Designing a minibinder against Piroplasmida Mrt4

The surface this binder covers on the Piroplasmida ribosome assembly factor Mrt4 consists of strands near the C-terminus, one side of a helix and the neighbouring loops. It mixes nonpolar side chains with charged and polar ones.

Target sequence: MAISKRRNPLHTSICKKDGKKKIKLVENIRETLENFIKKNDNSTFVYLISLNNQRNSPLKTLRSLLLPGRVFYGKNKVMRIAFGTKPEDEIHDNIHKISKNINGETAVLITSEDPEVVIKKVKEYKVRDFSKAGNIATDTIVLKVDGKEFDEIPGSMEPQFRQLGMPTALNMGKIILMGDFTLCEKDKPLTPNQTHLLKLFGIRMSLFEANVLGFWNDGHYKQLA

Starting binder, 63 residues: GFDVDLDGIDIAVYAKPGRPVRAYFEFRGEMYKVQFNADGLTEEELAELVREKVAEFLREKFQ

Co-folded model of the target and the binder:
Amino acid sequence: MAISKRRNPLHTSICKKDGKKKIKLVENIRETLENFIKKNDNSTFVYLISLNNQRNSPLKTLRSLLLPGRVFYGKNKVMRIAFGTKPEDEIHDNIHKISKNINGETAVLITSEDPEVVIKKVKEYKVRDFSKAGNIATDTIVLKVDGKEFDEIPGSMEPQFRQLGMPTALNMGKIILMGDFTLCEKDKPLTPNQTHLLKLFGIRMSLFEANVLGFWNDGHYKQLA
Amino acid sequence: GFDVDLDGIDIAVYAKPGRPVRAYFEFRGEMYKVQFNADGLTEEELAELVREKVAEFLREKFQ
């Protein structure tokens, strides 16, 4: 089946798509900021939000929590262009300081909500999720021979646990552990097998959280601690 | 706007003629806002008034 090659010239489409996405993001940020300023004047804020353990679903929920404010999360370089990076090319007084502080996993929020409200909302929003391979384990987890971790797991899954490196066996149709097993060790990178085991046991080590780094309002940027 | 220091507290001050002065600062991990009316002050006079208002706020809130 060769339908994908004929219908989607990969190289050409990717180049045009990437260019249009960058231009669109810059335009959306600028248009949003100007619309807020037009409606709210000096009550318009631009917040920098750092994201730890970013995932699409928690970010979508965070966007909803911060409505009617608009959250933007794109390539750092593109978001910096939207505000300007120097006094000579910035779109508002001192807003280039937002760009100077866009580093790492950073989102931008444009809203009319006051800092005391926004900072509290962002600080209180935390979401547990499953870790990815390479993430650092937050806890040491050891499964004991007489533990109850397999009580609710069907015996048919035993080969999967064995394939992932656990010393398991079947006894009377139930999964048993043949010896104590260290699933992961605190402060060590998780392997793909370890993350798969964490998922099978429903253990969510990853914590999505966000923090406000600073905000711009009415020609002045404030950096937060 | 401009920045004011009160004993290590960094206060962001926003003032325009005919509108209330807004002062934002962090104290003990929380963000606070102090707002008051003032017109016709120099930046230095306003900075001193902001220090006074923030100090008063902190005394009232934390006794």

The structures and the changes in binding described here all come from computer prediction, not from the bench.

The binder meets the target with its sheet. Its first two strands lie by target His220 and Lys222, while its third and fourth reach target Asp114 and the helix that follows. Each variant mutates the best binder so far, called the reference, and is compared with it.

1. The pair p.Tyr24Phe and p.Phe25Ser is likely detrimental to binding relative to the reference. Binder Tyr24, on strand 3, hydrogen-bonds to target Asp114 and rests against target Pro115 and Phe215, while binder Phe25 only grazes the target. The variant cannot be placed reliably. Losing the tyrosine hydroxyl could be responsible, but so could losing a large side chain that may support the fold.

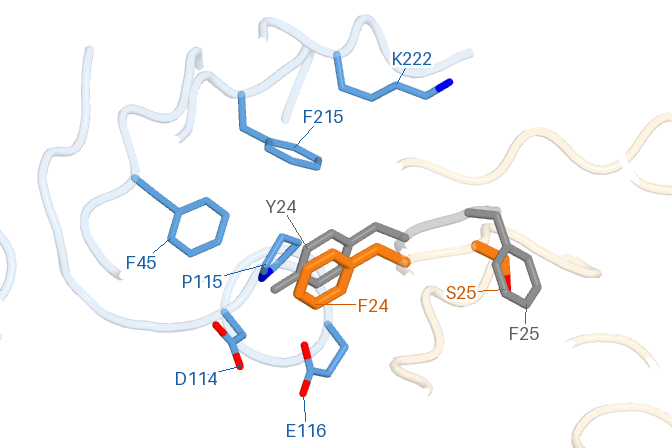
The mutations p.Tyr24Phe and p.Phe25Ser near target Asp114, Phe215 and Lys222, with old side chains gray, new ones orange and target residues blue. These views use one predicted model apiece and draw its polar contacts as dashes; the description keeps to bonds found in a majority of the models.

2. Calculations indicate that p.Asp10Asn, p.Glu26Arg and p.Lys33Arg together strongly disfavor complex formation. In the reference, binder Asp10 and Lys33 form salt bridges with target Lys222 and Asp114 respectively, and binder Glu26 lies against target Leu224. No dependable pose emerges. The sheet becomes considerably more positive, which may suit the nearby target lysines poorly.

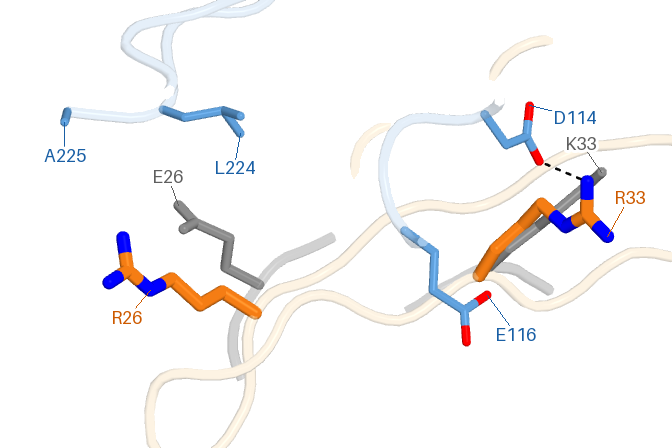
The mutations p.Lys33Arg and p.Glu26Arg with target Asp114, Glu116, Leu224 and Ala225.

3. Combining p.Gly1Asn with p.Tyr24Val is expected to weaken binding greatly. Binder Gly1 only brushes target Asp218 and His220, so position 24 is the likelier cause. Valine has neither the ring to cover target Pro115 and Phe215 nor the hydroxyl for target Asp114, although the variant's placement is too uncertain to confirm this.

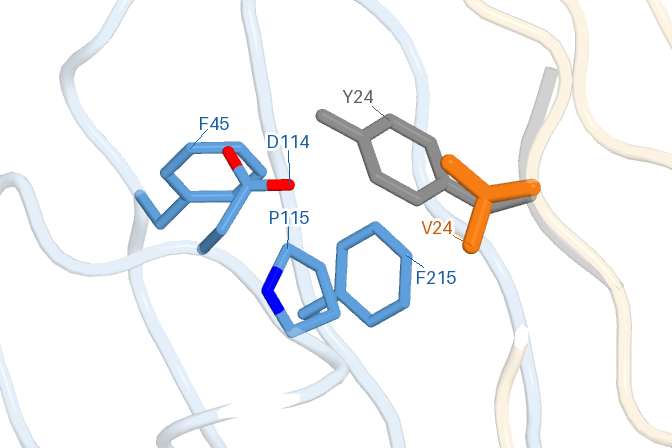
The mutation p.Tyr24Val, laid onto the reference pose, with target Phe45, Asp114, Pro115 and Phe215.

4. Versus the reference, the variant with p.Asp10Ser, p.Arg19Tyr and p.Glu52Arg is predicted to bind about equally well. Binder Ser10 keeps the backbone hydrogen bond to target Lys222 and replaces the salt bridge with a hydrogen bond. Binder Tyr19, in a loop, stays against target Asn42 but shifts its hydrogen bond to target Asp41. Binder Tyr14 loses its bond to target His220, and helix position 52 has no lasting target contact. These exchanges may roughly balance, and the starting design remains the reference.

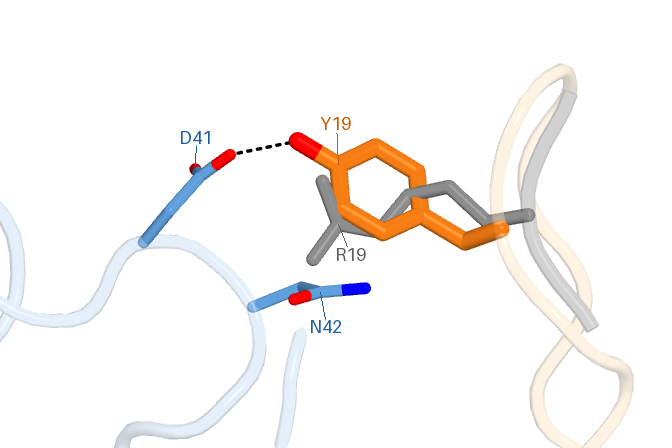
The mutation p.Arg19Tyr beside target Asp41 and Asn42.

5. The set p.Asp3His, p.Asp10Gln and p.Ile11Gln is likely very detrimental to binding. In the reference, binder Asp3 hydrogen-bonds to target His220 and binder Asp10 pairs with target Lys222. Binder Ile11 hardly meets the target and may instead support the core. With no trustworthy pose, damage to the interface cannot be separated from damage to the fold.

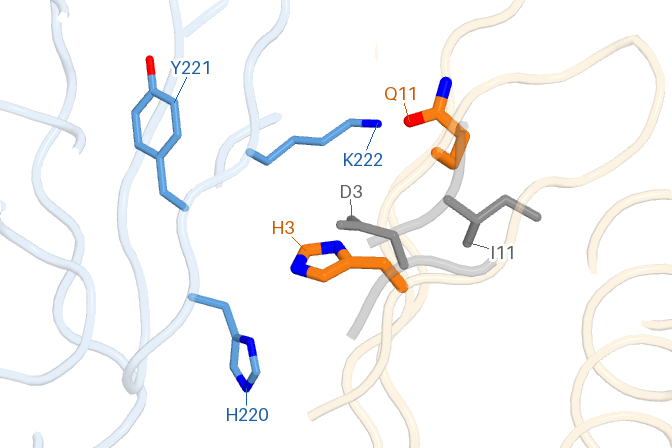
The mutations p.Asp3His and p.Ile11Gln with target His220, Tyr221 and Lys222.

6. Calculations indicate that p.Tyr14Gln, p.Arg22Tyr and p.Tyr24Ser heavily disfavor the complex. Binder Tyr14 normally lies over target Asn217 and His220, and binder Arg22 hydrogen-bonds to target Asn217 and the backbone of target Asn42. Replacing both along with binder Tyr24 plausibly strips the middle of the interface, and no clear binding arrangement is found.

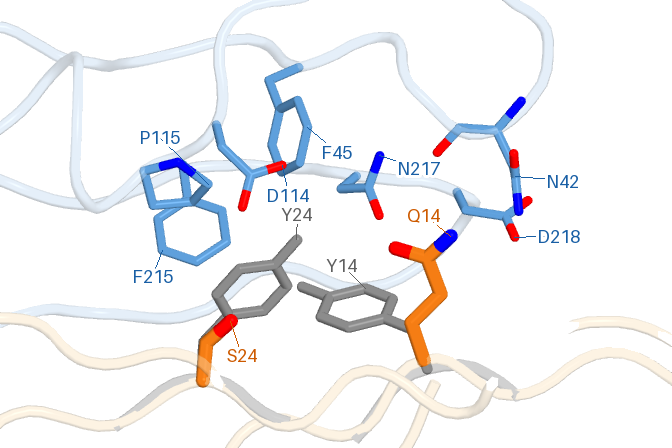
The mutations p.Tyr24Ser and p.Tyr14Gln, laid onto the reference pose, near target Asp114, Phe215 and Asn217.

7. Together, p.Tyr14Asn, p.Arg19Tyr and p.Met31Val are expected to weaken binding. Binder Asn14 hydrogen-bonds to target Asn217 but gives up the ring's packing. On strand 4, binder Val31 still touches target Ile119 and Leu224 but misses target Pro115 and Glu116, which methionine reaches. Binder Tyr19 again bonds to target Asp41, and binder Lys16 switches its salt bridge there from target Asp218. Reduced packing by the smaller side chains is a reasonable explanation.

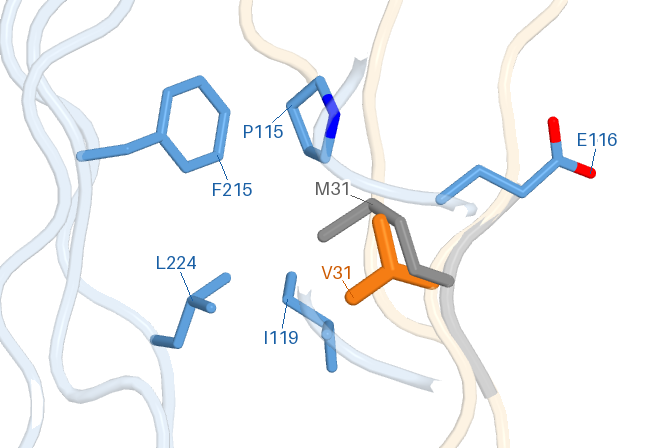
The mutation p.Met31Val with target Pro115, Glu116, Ile119 and Leu224.

8. Versus the reference, the variant with p.Ala12Gln, p.Arg22Thr and p.Gly29Tyr is predicted to bind far worse. Binder Ala12 sits against target Lys222, and the backbone of binder Gly29, in a loop, hydrogen-bonds to target Lys123. Larger residues could crowd or strain these spots, and threonine is probably too short for the bonds that binder Arg22 makes. The pose is too doubtful to distinguish these possibilities.

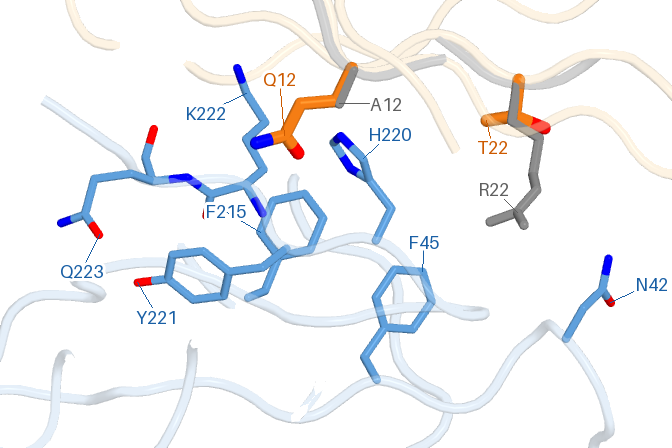
The mutations p.Ala12Gln and p.Arg22Thr, laid onto the reference pose, near target Asn42, Phe215 and Lys222.

9. The combination of p.Asp3Ser, p.Asp10Pro and p.Tyr14Phe is likely highly detrimental to binding. Binder Asp3 and Tyr14 both hydrogen-bond to target His220 in the reference, and the backbone at binder position 10 bonds to target Lys222. Proline lacks an amide hydrogen and fits strands poorly, making it a natural suspect, but there is no reliable complex to inspect.

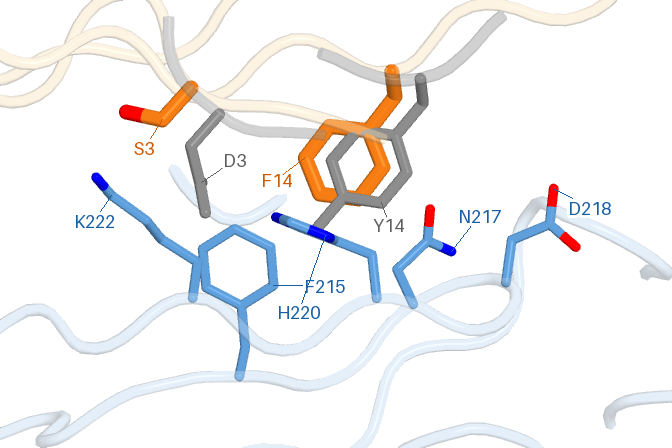
The mutations p.Tyr14Phe and p.Asp3Ser with target Phe215, Asn217, His220 and Lys222.

10. Calculations indicate that p.Lys16Arg with p.Arg19Tyr favors complex formation. Binder Lys16 pairs only with target Asp218, whereas Arg16 bridges target Asp41 and Asp218 and leans on target Asn42. Binder Tyr19 bonds to target Asp41, and binder Tyr14 loses a hydrogen bond to target His220. Arginine's broad guanidinium group seems well suited to spanning these acidic loops, though it is not tested alone. This variant becomes the reference.

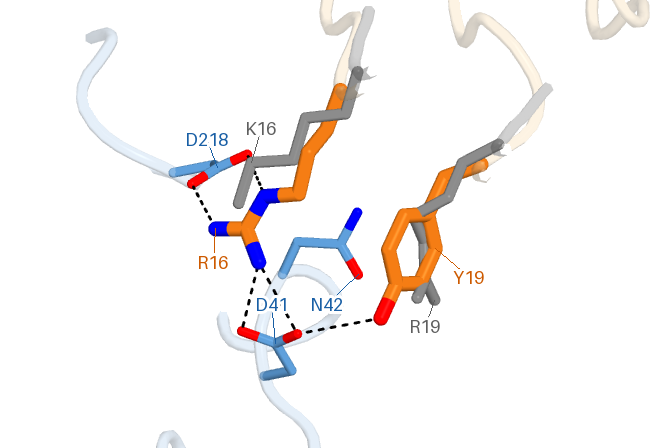
The mutations p.Lys16Arg and p.Arg19Tyr with target Asp41, Asn42 and Asp218.

11. The set p.Asp10Glu, p.Arg16Glu and p.Tyr24Phe is expected to weaken binding severely. Binder Glu16 would put a negative charge between target Asp41 and Asp218, where repulsion is probable. Binder Phe24 also lacks the hydroxyl for target Asp114, and binder Glu10 lengthens the side chain facing target Lys222. The prediction does not settle on a pose.

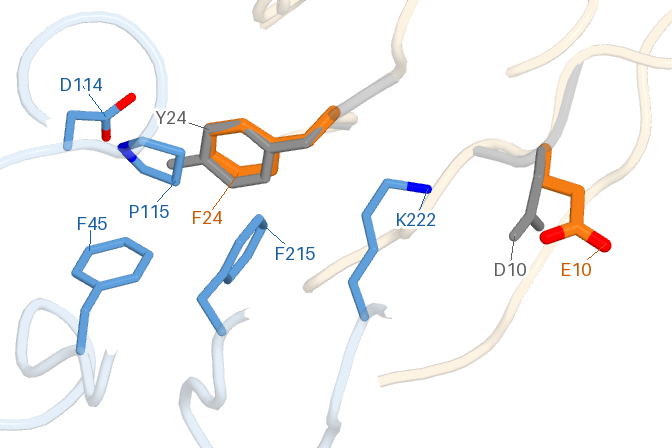
The mutations p.Tyr24Phe and p.Asp10Glu, laid onto the reference pose, near target Asp114, Phe215 and Lys222.

12. Versus the reference, p.Arg22Tyr with p.Tyr24Val is predicted to bind much worse. The reference's Tyr24 contacts target Phe45, Asp114, Pro115 and Phe215, a patch that valine probably cannot fill. Tyrosine is also unlikely to reproduce the link that binder Arg22 makes between target Asn42 and Asn217. Where the variant would sit is unclear.

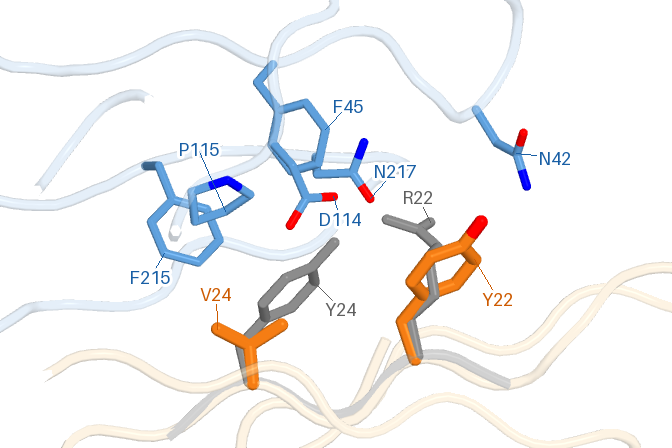
The mutations p.Tyr24Val and p.Arg22Tyr, laid onto the reference pose, near target Asn42, Asp114, Phe215 and Asn217.

13. The pair p.Tyr14Thr and p.Glu26Trp is likely very harmful to binding. Binder Thr14 bonds to target Asn217 and touches target Asp218, but the ring's coverage of target Phe215 and His220 is gone. Binder Trp26 meets target Ile119 instead of target Leu224 and Ala225. Despite new polar contacts elsewhere, binder Asp10 loses its backbone bond to target Lys222 and binder Tyr24 leaves target Phe215, suggesting a less snugly seated sheet.

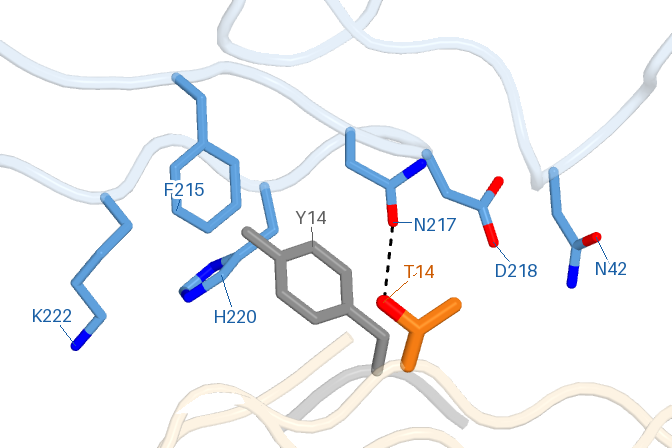
The mutation p.Tyr14Thr with target Phe215, Asn217, Asp218 and His220.

14. Calculations indicate that p.Arg22Ser and p.Gly29Gln strongly disfavor the complex. No convincing pose results. Serine probably cannot span target Asn42 and Asn217 as arginine does, and glutamine may resist the loop shape that glycine adopts beside target Lys123. Both positions also change in variant 8, so their effects remain entangled.

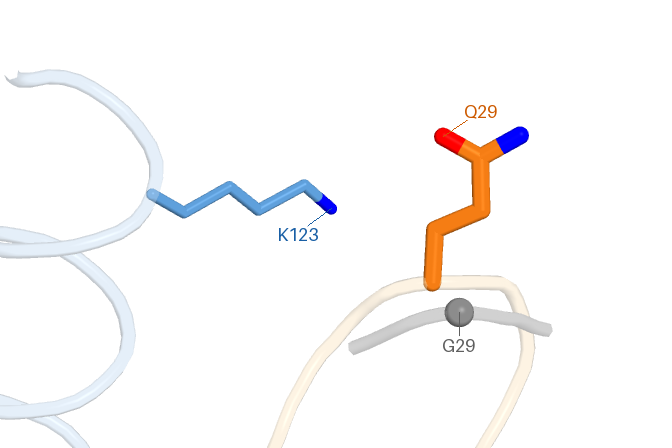
The mutation p.Gly29Gln, laid onto the reference pose, beside target Lys123.

15. Combining p.Phe2His with p.Tyr32Lys is expected to weaken binding sharply. Before and after, binder position 2 only skims target His220, and binder position 32 only skims target Glu116. The contacts do not explain the result; perhaps these aromatic strand residues stabilize the binder itself.

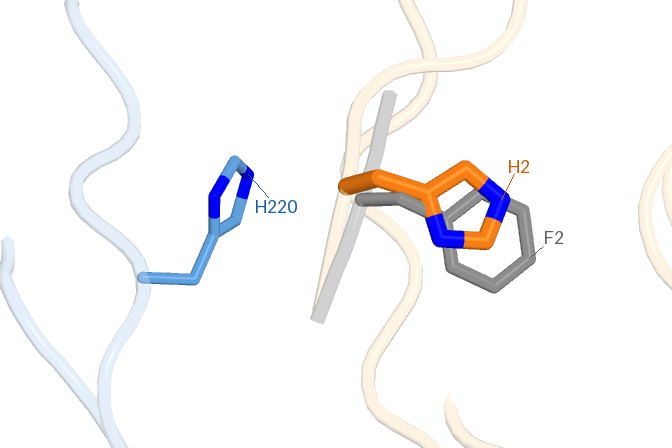
The mutation p.Phe2His beside target His220.

16. Versus the reference, p.Asp10Ser with p.Tyr14Phe is predicted to bind better. Binder Ser10 hydrogen-bonds to target Lys222 in place of the salt bridge and backbone bond. Binder Phe14 drops a bond to the backbone of target His220 but still covers target Phe215, Asn217 and His220, suggesting that the ring matters more than the hydroxyl. Binder Tyr24 loses touch with target Phe45, so the contacts offer no obvious source for the gain. Both mutations enter the reference.

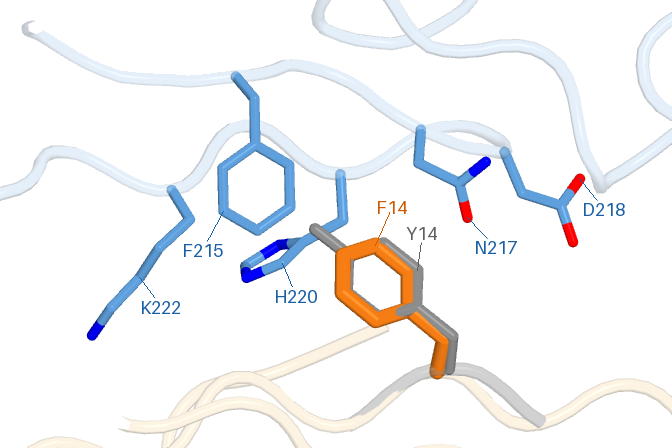
The mutation p.Tyr14Phe with target Phe215, Asn217 and His220.

17. The pair p.Asp3His and p.Gly29Tyr is likely strongly detrimental to binding. Binder His3 loses aspartate's hydrogen bond to target His220 and makes only glancing contact along that strand. Binder Tyr29 keeps the backbone bond to target Lys123. The lost bond, strain from replacing a loop glycine, or both could be responsible.

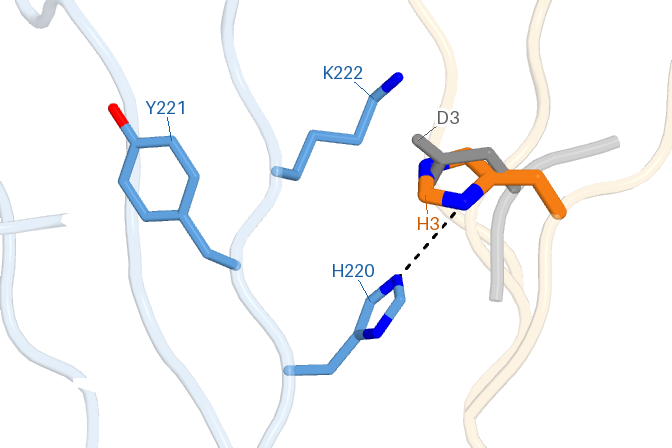
The mutation p.Asp3His with target His220, Tyr221 and Lys222.

18. Calculations indicate that p.Ala15Pro, p.Phe27Tyr and p.Glu52Arg together favor complex formation. None of the old side chains has a lasting target contact, and of the new ones only binder Pro15 grazes target Asp218. Direct contacts therefore do not explain the gain, although proline might stiffen the loop carrying binder Arg16. All three mutations are kept.

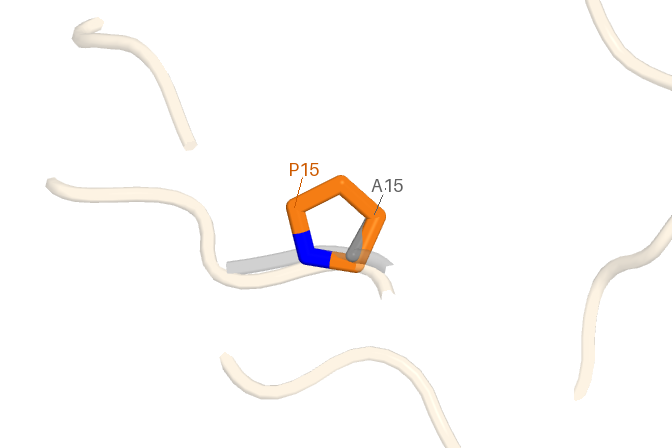
The mutation p.Ala15Pro, with no target residue close enough to be drawn.

The best design is variant 18, which is predicted to bind far better than the start, with a confidently modelled interface. It carries p.Asp10Ser, p.Tyr14Phe, p.Ala15Pro, p.Lys16Arg, p.Arg19Tyr, p.Phe27Tyr and p.Glu52Arg.

Final sequence: GFDVDLDGISIAVFPRPGYPVRAYFEYRGEMYKVQFNADGLTEEELAELVRRKVAEFLREKFQ

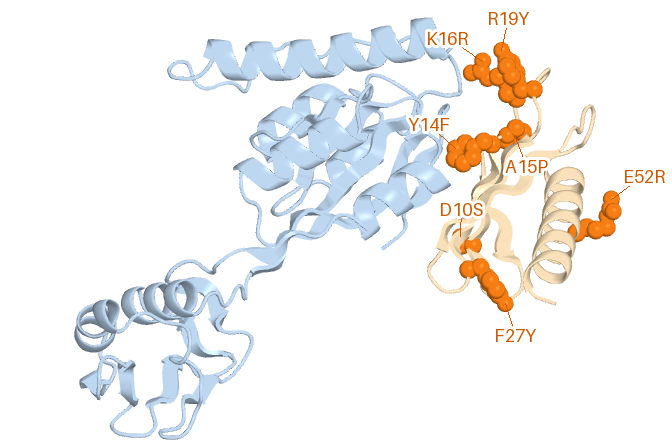
The whole final complex, with the target pale blue, the binder pale orange and side chains that differ from the start as orange spheres.

So what does this target want? Every variant changes several residues, so preferences at single positions are inferences. At the center, the predictions favor an aromatic ring at binder position 14, over target Phe215, Asn217 and His220, and a tyrosine at 24 that covers target Pro115 and Phe215 while bonding to target Asp114. Beside them, a long nonpolar side chain such as binder Met31 reaches across the target helix.

Around that center, they favor binder Arg16 between target Asp41 and Asp218, and binder Arg22 linking target Asn42 and Asn217. The best design also retains binder Lys33 against target Asp114 and binder Asp3 against target His220. Near target Lys222, small residues such as binder Ser10 and Ala12 appear sufficient without a salt bridge, and Ser10 shows the backbone bond again in the final model.

The predictions disfavor combinations that shrink binder positions 14, 22, 24 or 31, put an acid at 16 or a proline at 10, or replace binder Gly29. They also argue for caution with polar replacements at binder Phe2, Ile11, Phe25 and Tyr32, which scarcely meet the target but may hold the binding sheet in shape.